# Nanobody replacements against a Eubacteriales DUF4130 protein

The starting design is a 125-residue nanobody that sits across helices and a neighbouring strand of its target, a DUF4130 domain-containing protein from Eubacteriales.

Target sequence: MIHYYYDGTFDGLLTCVYESYYGVEPPDRIFRSKNMQQSILDKNIDIVTDSEKASKVYEAICEKISYDALRNVYHAYLSELDNIDTYILRYLRIGFKKGKSVDLYLTSEEVLKVHSAAKKVRTESHLMLGLLRFKKLKGGLYYAPYSPVYNITVLISDHFVRRLSDQFWIIHDTKRNFAAVYNTSKCVFTDLPAELQYQSAKTDDQFEELWKNYFNSICIKDRVNPKLQKQNMPQKYWKYLVEKQ

Starting nanobody: QVQLVESGGGLVQAGGSLRLSCAASGSTLSNYIMGWYRQAPGKQRELVAAILLDVSTYYADSVKGRFTISRGNAKNTVYLQMNSLSVEDTAVYYCAAEDPRVVYIEDEENENEYWGQGTQVTVSS

Folding the sequences together gives this model.
Amino acid sequence: MIHYYYDGTFDGLLTCVYESYYGVEPPDRIFRSKNMQQSILDKNIDIVTDSEKASKVYEAICEKISYDALRNVYHAYLSELDNIDTYILRYLRIGFKKGKSVDLYLTSEEVLKVHSAAKKVRTESHLMLGLLRFKKLKGGLYYAPYSPVYNITVLISDHFVRRLSDQFWIIHDTKRNFAAVYNTSKCVFTDLPAELQYQSAKTDDQFEELWKNYFNSICIKDRVNPKLQKQNMPQKYWKYLVEKQ
Amino acid sequence: QVQLVESGGGLVQAGGSLRLSCAASGSTLSNYIMGWYRQAPGKQRELVAAILLDVSTYYADSVKGRFTISRGNAKNTVYLQMNSLSVEDTAVYYCAAEDPRVVYIEDEENENEYWGQGTQVTVSS
């Protein structure tokens, strides 16, 4: 069995798709982590994320299949469901042969799995547009901790950029230690420890000071984790990946 | 204003079934996310099931496969069919209607957010 391992980013997944066609050996399975048990009969290949290869796959999906297929793939990737990356590869192999008609092959296990995963992600993201709750903190910061089943924070952030455009806010995925942070001009994504939600509940004055120090630390270091930022994906593709409301 | 009234709660033996109803007055529910929440003694209120504008449904893992949410024909009523009940399902169940276009702030009165008074469900062993 040939196994690909990648860094868990969308560009990394698309790089795996590229390497499956043009690389050394096509994979039987794709995994995000080597924490899985490995057999001595399996050949494990680490795929290094390459943004140019990922961009070529992105363009090929849009051109040779459809924008809908790209959205299905991205949303299915965000589901983080077991084996979803392998189903995405197989779905894309069918799509590159069949073009946009791939999404009509409703008896295909690969098509059904990708569609089902994408639908679960879209359903939760739409749900959270109405269910997310912000705490208005003393310094004027709006803070929304939540624990979504799927990795949806990127999908919902644009809605709140529009609807809460004049306020500083944080949407904090406490399951993934991940946050969207908005300062009235710009929305960025960063690691944010889940434990910070408990500081917000203890005292307003102490919480405000901790957040000011934390934001200053992030801004001073000018640290942007490329794996977490949507700007690692060209802006020209973003509008097709986020479902409009 | 919209008023929500729950019904169908009560006492049931473990393994039994109940059907909760949430009736709306004052407006239709077609533009709202409708949800069933529950709050057991000493616990935080949790979302159990929701039905979205496009009739997509959501279920908490603890009830998946046992509970079914649906809308009535006139979209003035939302149902929660609860099967295979266990003692862990004992709680006050609340119906809520929420508009996804509204940003909801805790500890403030939010527009277009409506809650019922709640109905008790008690599951005996």

CDR3 supplies most of the interface, pairing its backbone with target Phe134 and forming salt bridges to target Arg133. Side chains from CDR1, CDR2 and the framework gather around target Leu127. Residues are numbered sequentially along each chain, without an antibody scheme. All structures and binding outcomes here are computed predictions, and none is measured experimentally.

Each mutant is made from, and compared with, the best design so far, called the template.

## V103D and Y104F

In CDR3, Val103 nestles among target Phe134, Phe160, Arg163 and Leu164. Its neighbour Tyr104 lies against target Gly130 and Arg133 and shares a backbone hydrogen bond with Phe134. Predicted binding is far weaker with the two replacements, and the mutant cannot be placed reliably. Burying a charge in a largely hydrophobic pocket probably costs more than losing a hydroxyl, though the effects are not separated.

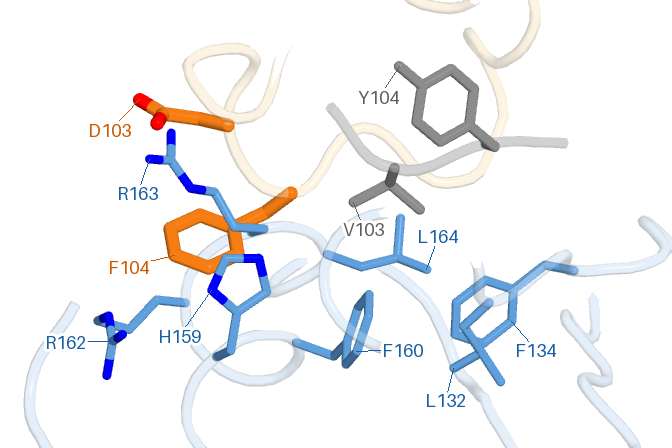
V103D and Y104F overlaid on the template pose near target Phe134, Phe160 and Leu164, with old side chains gray, new ones orange and target residues blue. Dashes in these pictures mark polar contacts in a single prediction; the description keeps to bonds found in a majority of the models.

## Y104Q and I105Y

This mutant replaces Tyr104 along with Ile105, the CDR3 residue resting on target Tyr142. It ranks lower, and its position is uncertain. Either the lost ring at 104 or the added bulk at 105 could disturb the backbone pairing.

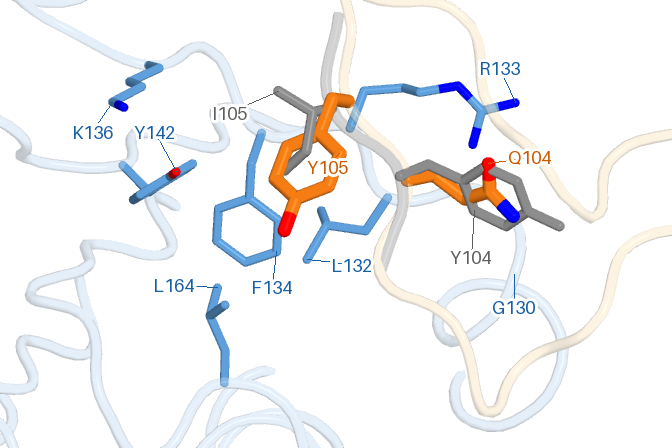
Y104Q and I105Y with target Arg133, Phe134 and Tyr142.

## R101D and I105L

Arg101 of CDR3, which leans on target Arg163, reverses its charge, while Ile105 becomes its isomer leucine. The modelled interaction gets much weaker. No dependable pose emerges to explain why, although aspartate might seem a natural partner for the target's arginine.

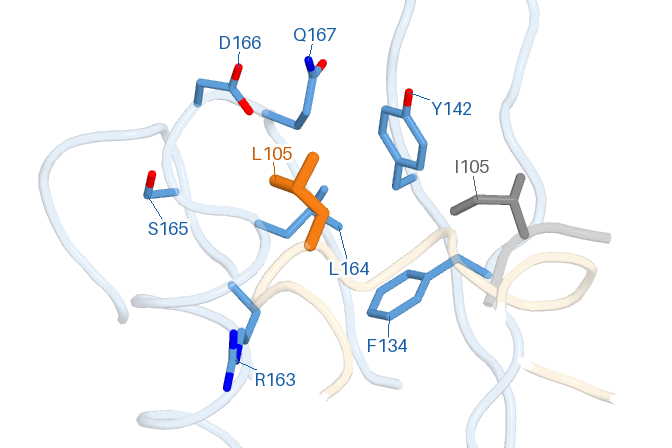
I105L overlaid on the template pose near target Phe134 and Tyr142.

## Y58M and E106Q

Tyr58 in CDR2 touches target Leu127. Glu106 in CDR3 lies along target Lys135 and makes a second backbone hydrogen bond to Phe134. The calculation disfavors this pair and leaves the binding mode unresolved. Glutamine could keep the backbone bond, but would give up any charge attraction to the lysine.

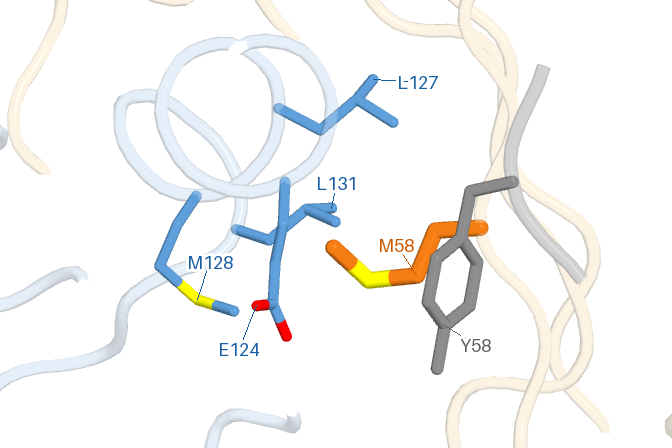
Y58M with target Glu124, Leu127 and Leu131.

## S56V and E106H

Ser56 in CDR2, which only grazes target Lys119 and Thr123, is replaced together with Glu106. The mutant ranks far worse and has no trustworthy placement. Both mutants lacking Glu106 lose ground, suggesting that the acid is useful, but each carries another change.

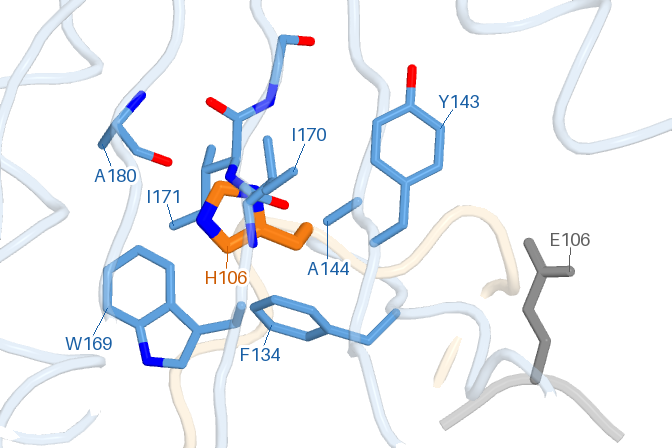
E106H overlaid on the template pose near target Phe134, Tyr143 and Trp169.

## D99S and P100T

In CDR3, Asp99 has no lasting target contact, whereas Pro100 meets target Leu129 and hydrogen-bonds through its backbone to His159. Replacing both makes predicted binding much weaker. The new contacts are uncertain, but proline's rigidity may help shape the loop.

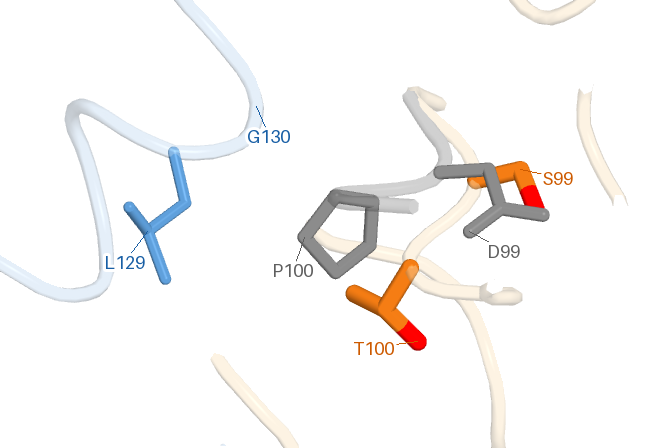
D99S and P100T overlaid on the template pose near target Leu129 and Gly130.

## L52W and Y104E

Leu52 in CDR2 spans target Thr123, His126 and Leu127. Here it becomes tryptophan, and binder Tyr104 becomes glutamate. The result ranks far lower, without a settled pose. The indole may crowd the helix, or glutamate may cover target Gly130 poorly.

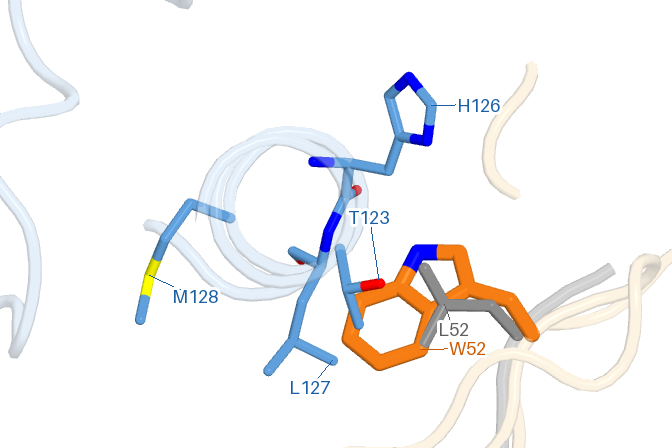
L52W overlaid on the template pose near target Thr123, His126 and Leu127.

## P100W and Y104M

These replacements remove the CDR3 rings that touch target Leu129 and Gly130. They are strongly disfavored by the calculation, which finds no convincing complex. Both new residues are hydrophobic, so that property alone seems insufficient here.

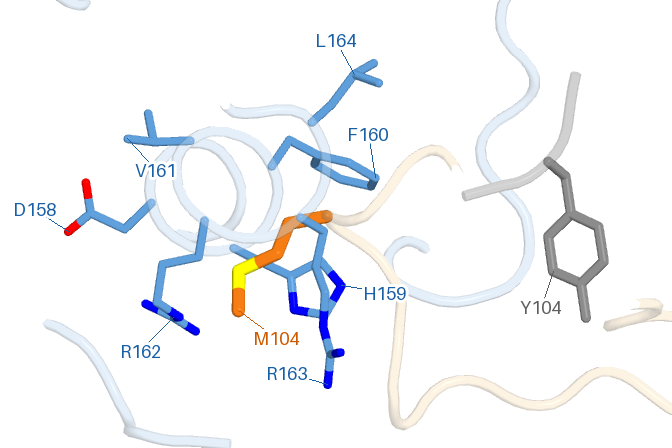
Y104M overlaid on the template pose near target His159, Phe160 and Arg163.

## D99A and Y104D

The binder loses an acid at position 99, which makes no steady contact, and gains one where Tyr104 meets target Arg133. Predicted binding is far weaker, and the orientation is unclear. Aspartate may be too short and polar to replace the ring, or Asp99 may support the loop internally.

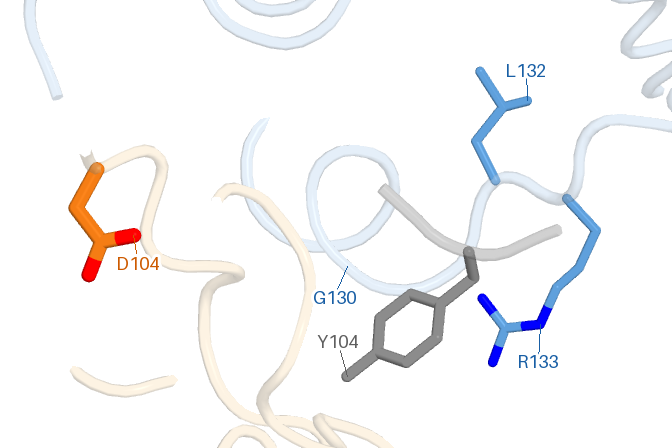
Y104D overlaid on the template pose near target Gly130, Leu132 and Arg133.

## I33T and A50M

Ile33 in CDR1 rests on target Leu127, which Ala50 in CDR2 just brushes. This mutant ranks much worse and cannot be positioned with confidence. Threonine offers less nonpolar surface, and methionine may not fit the space around alanine.

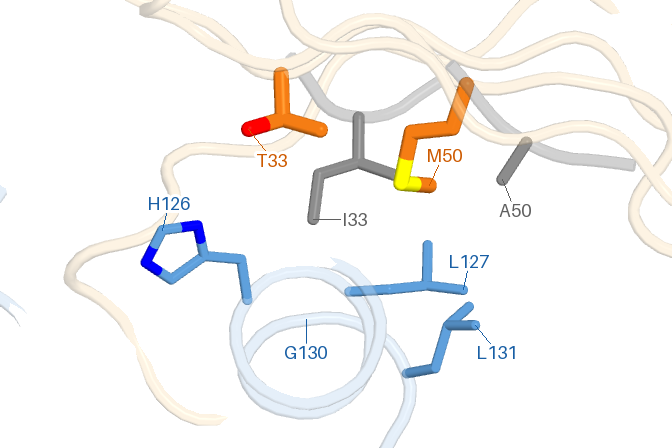
I33T and A50M with target His126, Leu127 and Leu131.

## L53D and E98H

Leu53 in CDR2 has no consistent target partner, while Glu98 in CDR3 forms a salt bridge with target Arg133. The modelled interaction gets far stronger, and this mutant becomes the template.

His98 now lies against target Leu131, and Asp53 still has no partner. Binder Leu52 loses contact with target His126, as does binder Tyr58 with target Leu127. A ring may suit this hydrophobic spot better than a carboxylate, especially as binder Glu113 still pairs with target Arg133. Making position 53 polar could also contribute.

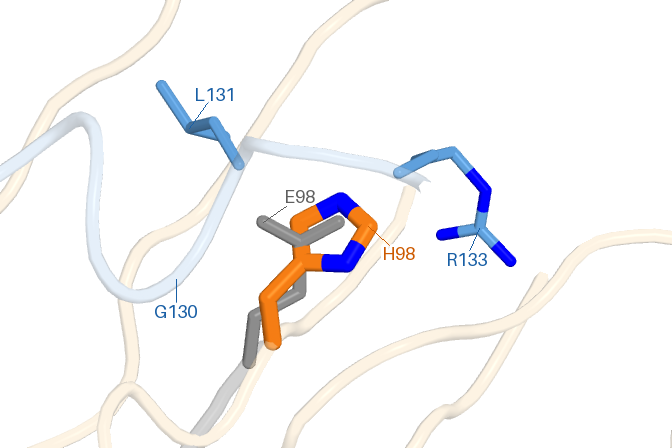
E98H with target Gly130, Leu131 and Arg133.

## I33N and T57M

In the new template, Ile33 contacts target Leu127, Gly130 and Leu131, and Thr57 in CDR2 skims target Thr123 and Leu127. With both replaced, predicted binding is weaker. Asn33 scarcely reaches target His126 and Leu127, and Met57 only grazes Thr123. Binder Leu52 and Tyr58 gain helix contacts, but these apparently do not offset the lost isoleucine packing.

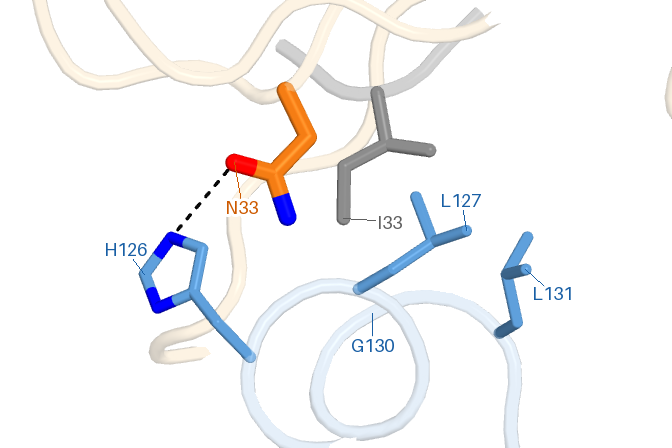
I33N with target His126, Leu127, Gly130 and Leu131.

## I33R and R101S

Ile33 is replaced again, along with Arg101, which touches target Arg163 only lightly in this template. The mutant ranks far lower. Arg33 lies on target His126 and hydrogen-bonds to its backbone, while Ser101 makes only glancing contacts. Binder Leu47 and Leu52 gain packing, but His98 leaves target Leu131. A long, charged residue at 33 may disrupt this hydrophobic cluster, although R101S could share the blame.

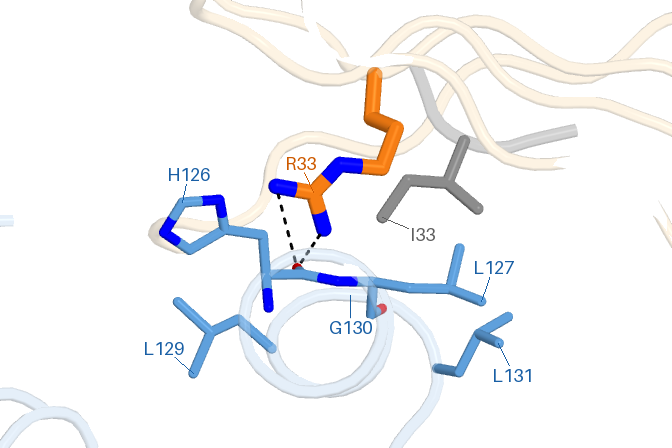
I33R with target His126, Leu127 and Leu131.

## A50Y and E113D

The template's Ala50 sits against target Leu131, and Glu113 in CDR3 holds the remaining salt bridge to target Arg133. The calculation strongly disfavors changing them. Tyr50 keeps the leucine contact, but Asp113 hardly reaches the arginine. A new hydrogen bond from His98 to that arginine and contact between Leu52 and target His126 do not compensate. The shortened acid is a plausible cause, as is tyrosine's bulk.

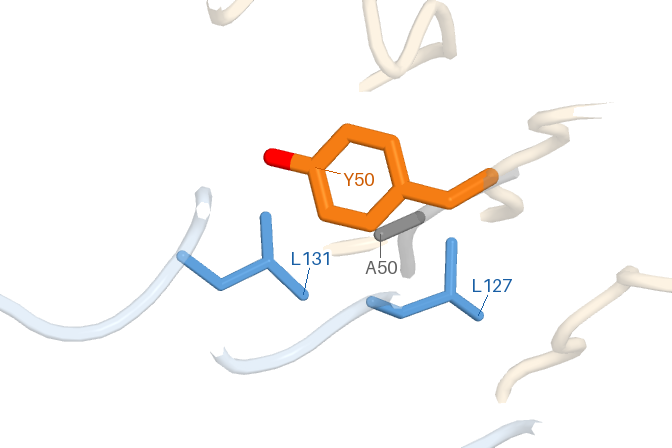
A50Y with target Leu127 and Leu131.

## S56R and N112G

Ser56 lightly touches target Thr123 and Leu127, and Asn112 in CDR3 has no stable target contact. Predicted binding is stronger, so both replacements join the template.

Arg56 extends along target His126 to form a salt bridge with Glu243. Binder Ile33, Leu52 and framework Leu47 also gain helix contacts. Arginine's reach may explain the gain, though glycine could help by relaxing CDR3.

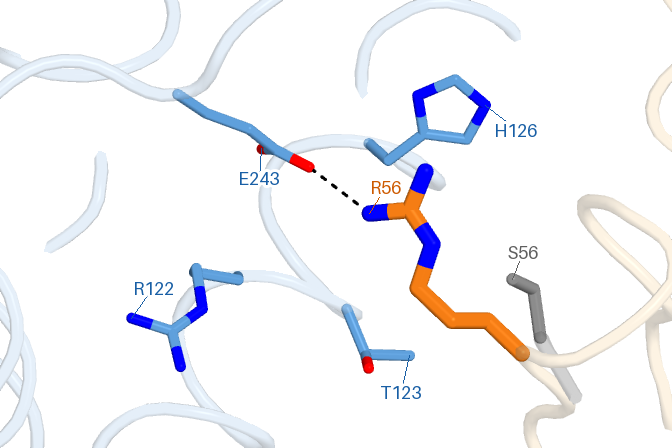
S56R with target Arg122, Thr123, His126 and Glu243.

## R56S and Y104K

Arg56, the partner of target His126 and Glu243, returns to serine, and lysine replaces Tyr104 over target Gly130 and Arg133. The mutant ranks about the same, and the template is kept.

Ser56 touches target Thr123, and the three helix contacts just gained disappear. Lys104 preserves the packing with target Arg133 and the backbone bond to Phe134, and adds a hydrogen bond to the Gly130 backbone. Lysine may offset the loss of Arg56, or the earlier gain may owe more to Gly112.

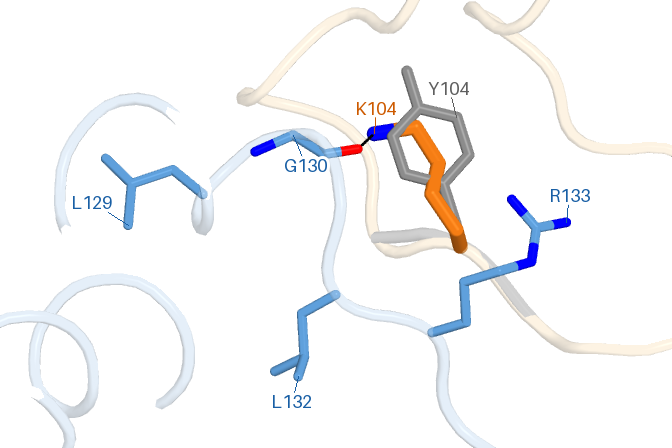
Y104K with target Leu129, Gly130 and Arg133.

## L53D, S56R, E98H and N112G together

The best design overall carries these four replacements and ranks far better than the start. Its interface is predicted with moderate confidence.

Final nanobody: QVQLVESGGGLVQAGGSLRLSCAASGSTLSNYIMGWYRQAPGKQRELVAAILDDVRTYYADSVKGRFTISRGNAKNTVYLQMNSLSVEDTAVYYCAAHDPRVVYIEDEENEGEYWGQGTQVTVSS

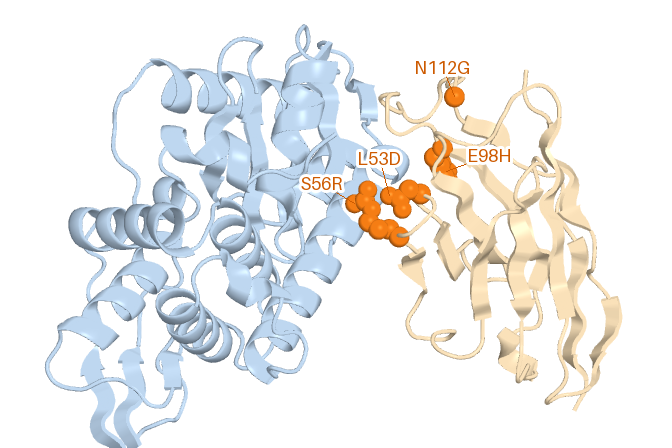
The whole final complex, with the target pale blue, the binder pale orange and side chains that differ from the start as orange spheres.

## What this target wants from a binder

The predictions favor a CDR3 that pairs its backbone with target Phe134 through positions 104 and 106. Around that pairing, binder Val103 fills the hydrophobic pocket, while Pro100, Ile105 and Glu106 meet target Leu129, Tyr142 and Lys135, respectively. Position 104 takes tyrosine and, in one combination, lysine.

On the target's Leu127 and Leu131 patch, the favored designs place aliphatic Ile33, Leu47 and Leu52, a small residue at 50 and histidine at 98. Long charged side chains serve the edges, with Glu113 reaching target Arg133 and, with less certain benefit, Arg56 reaching target Glu243.

The calculation disfavors mutants with acids at binder positions 101, 103 or 104, polar residues at 33, added bulk at 50 or 52, a shorter acid at 113, or loss of Pro100 or Glu106. Because every mutant changes two residues, each single-position preference remains an inference.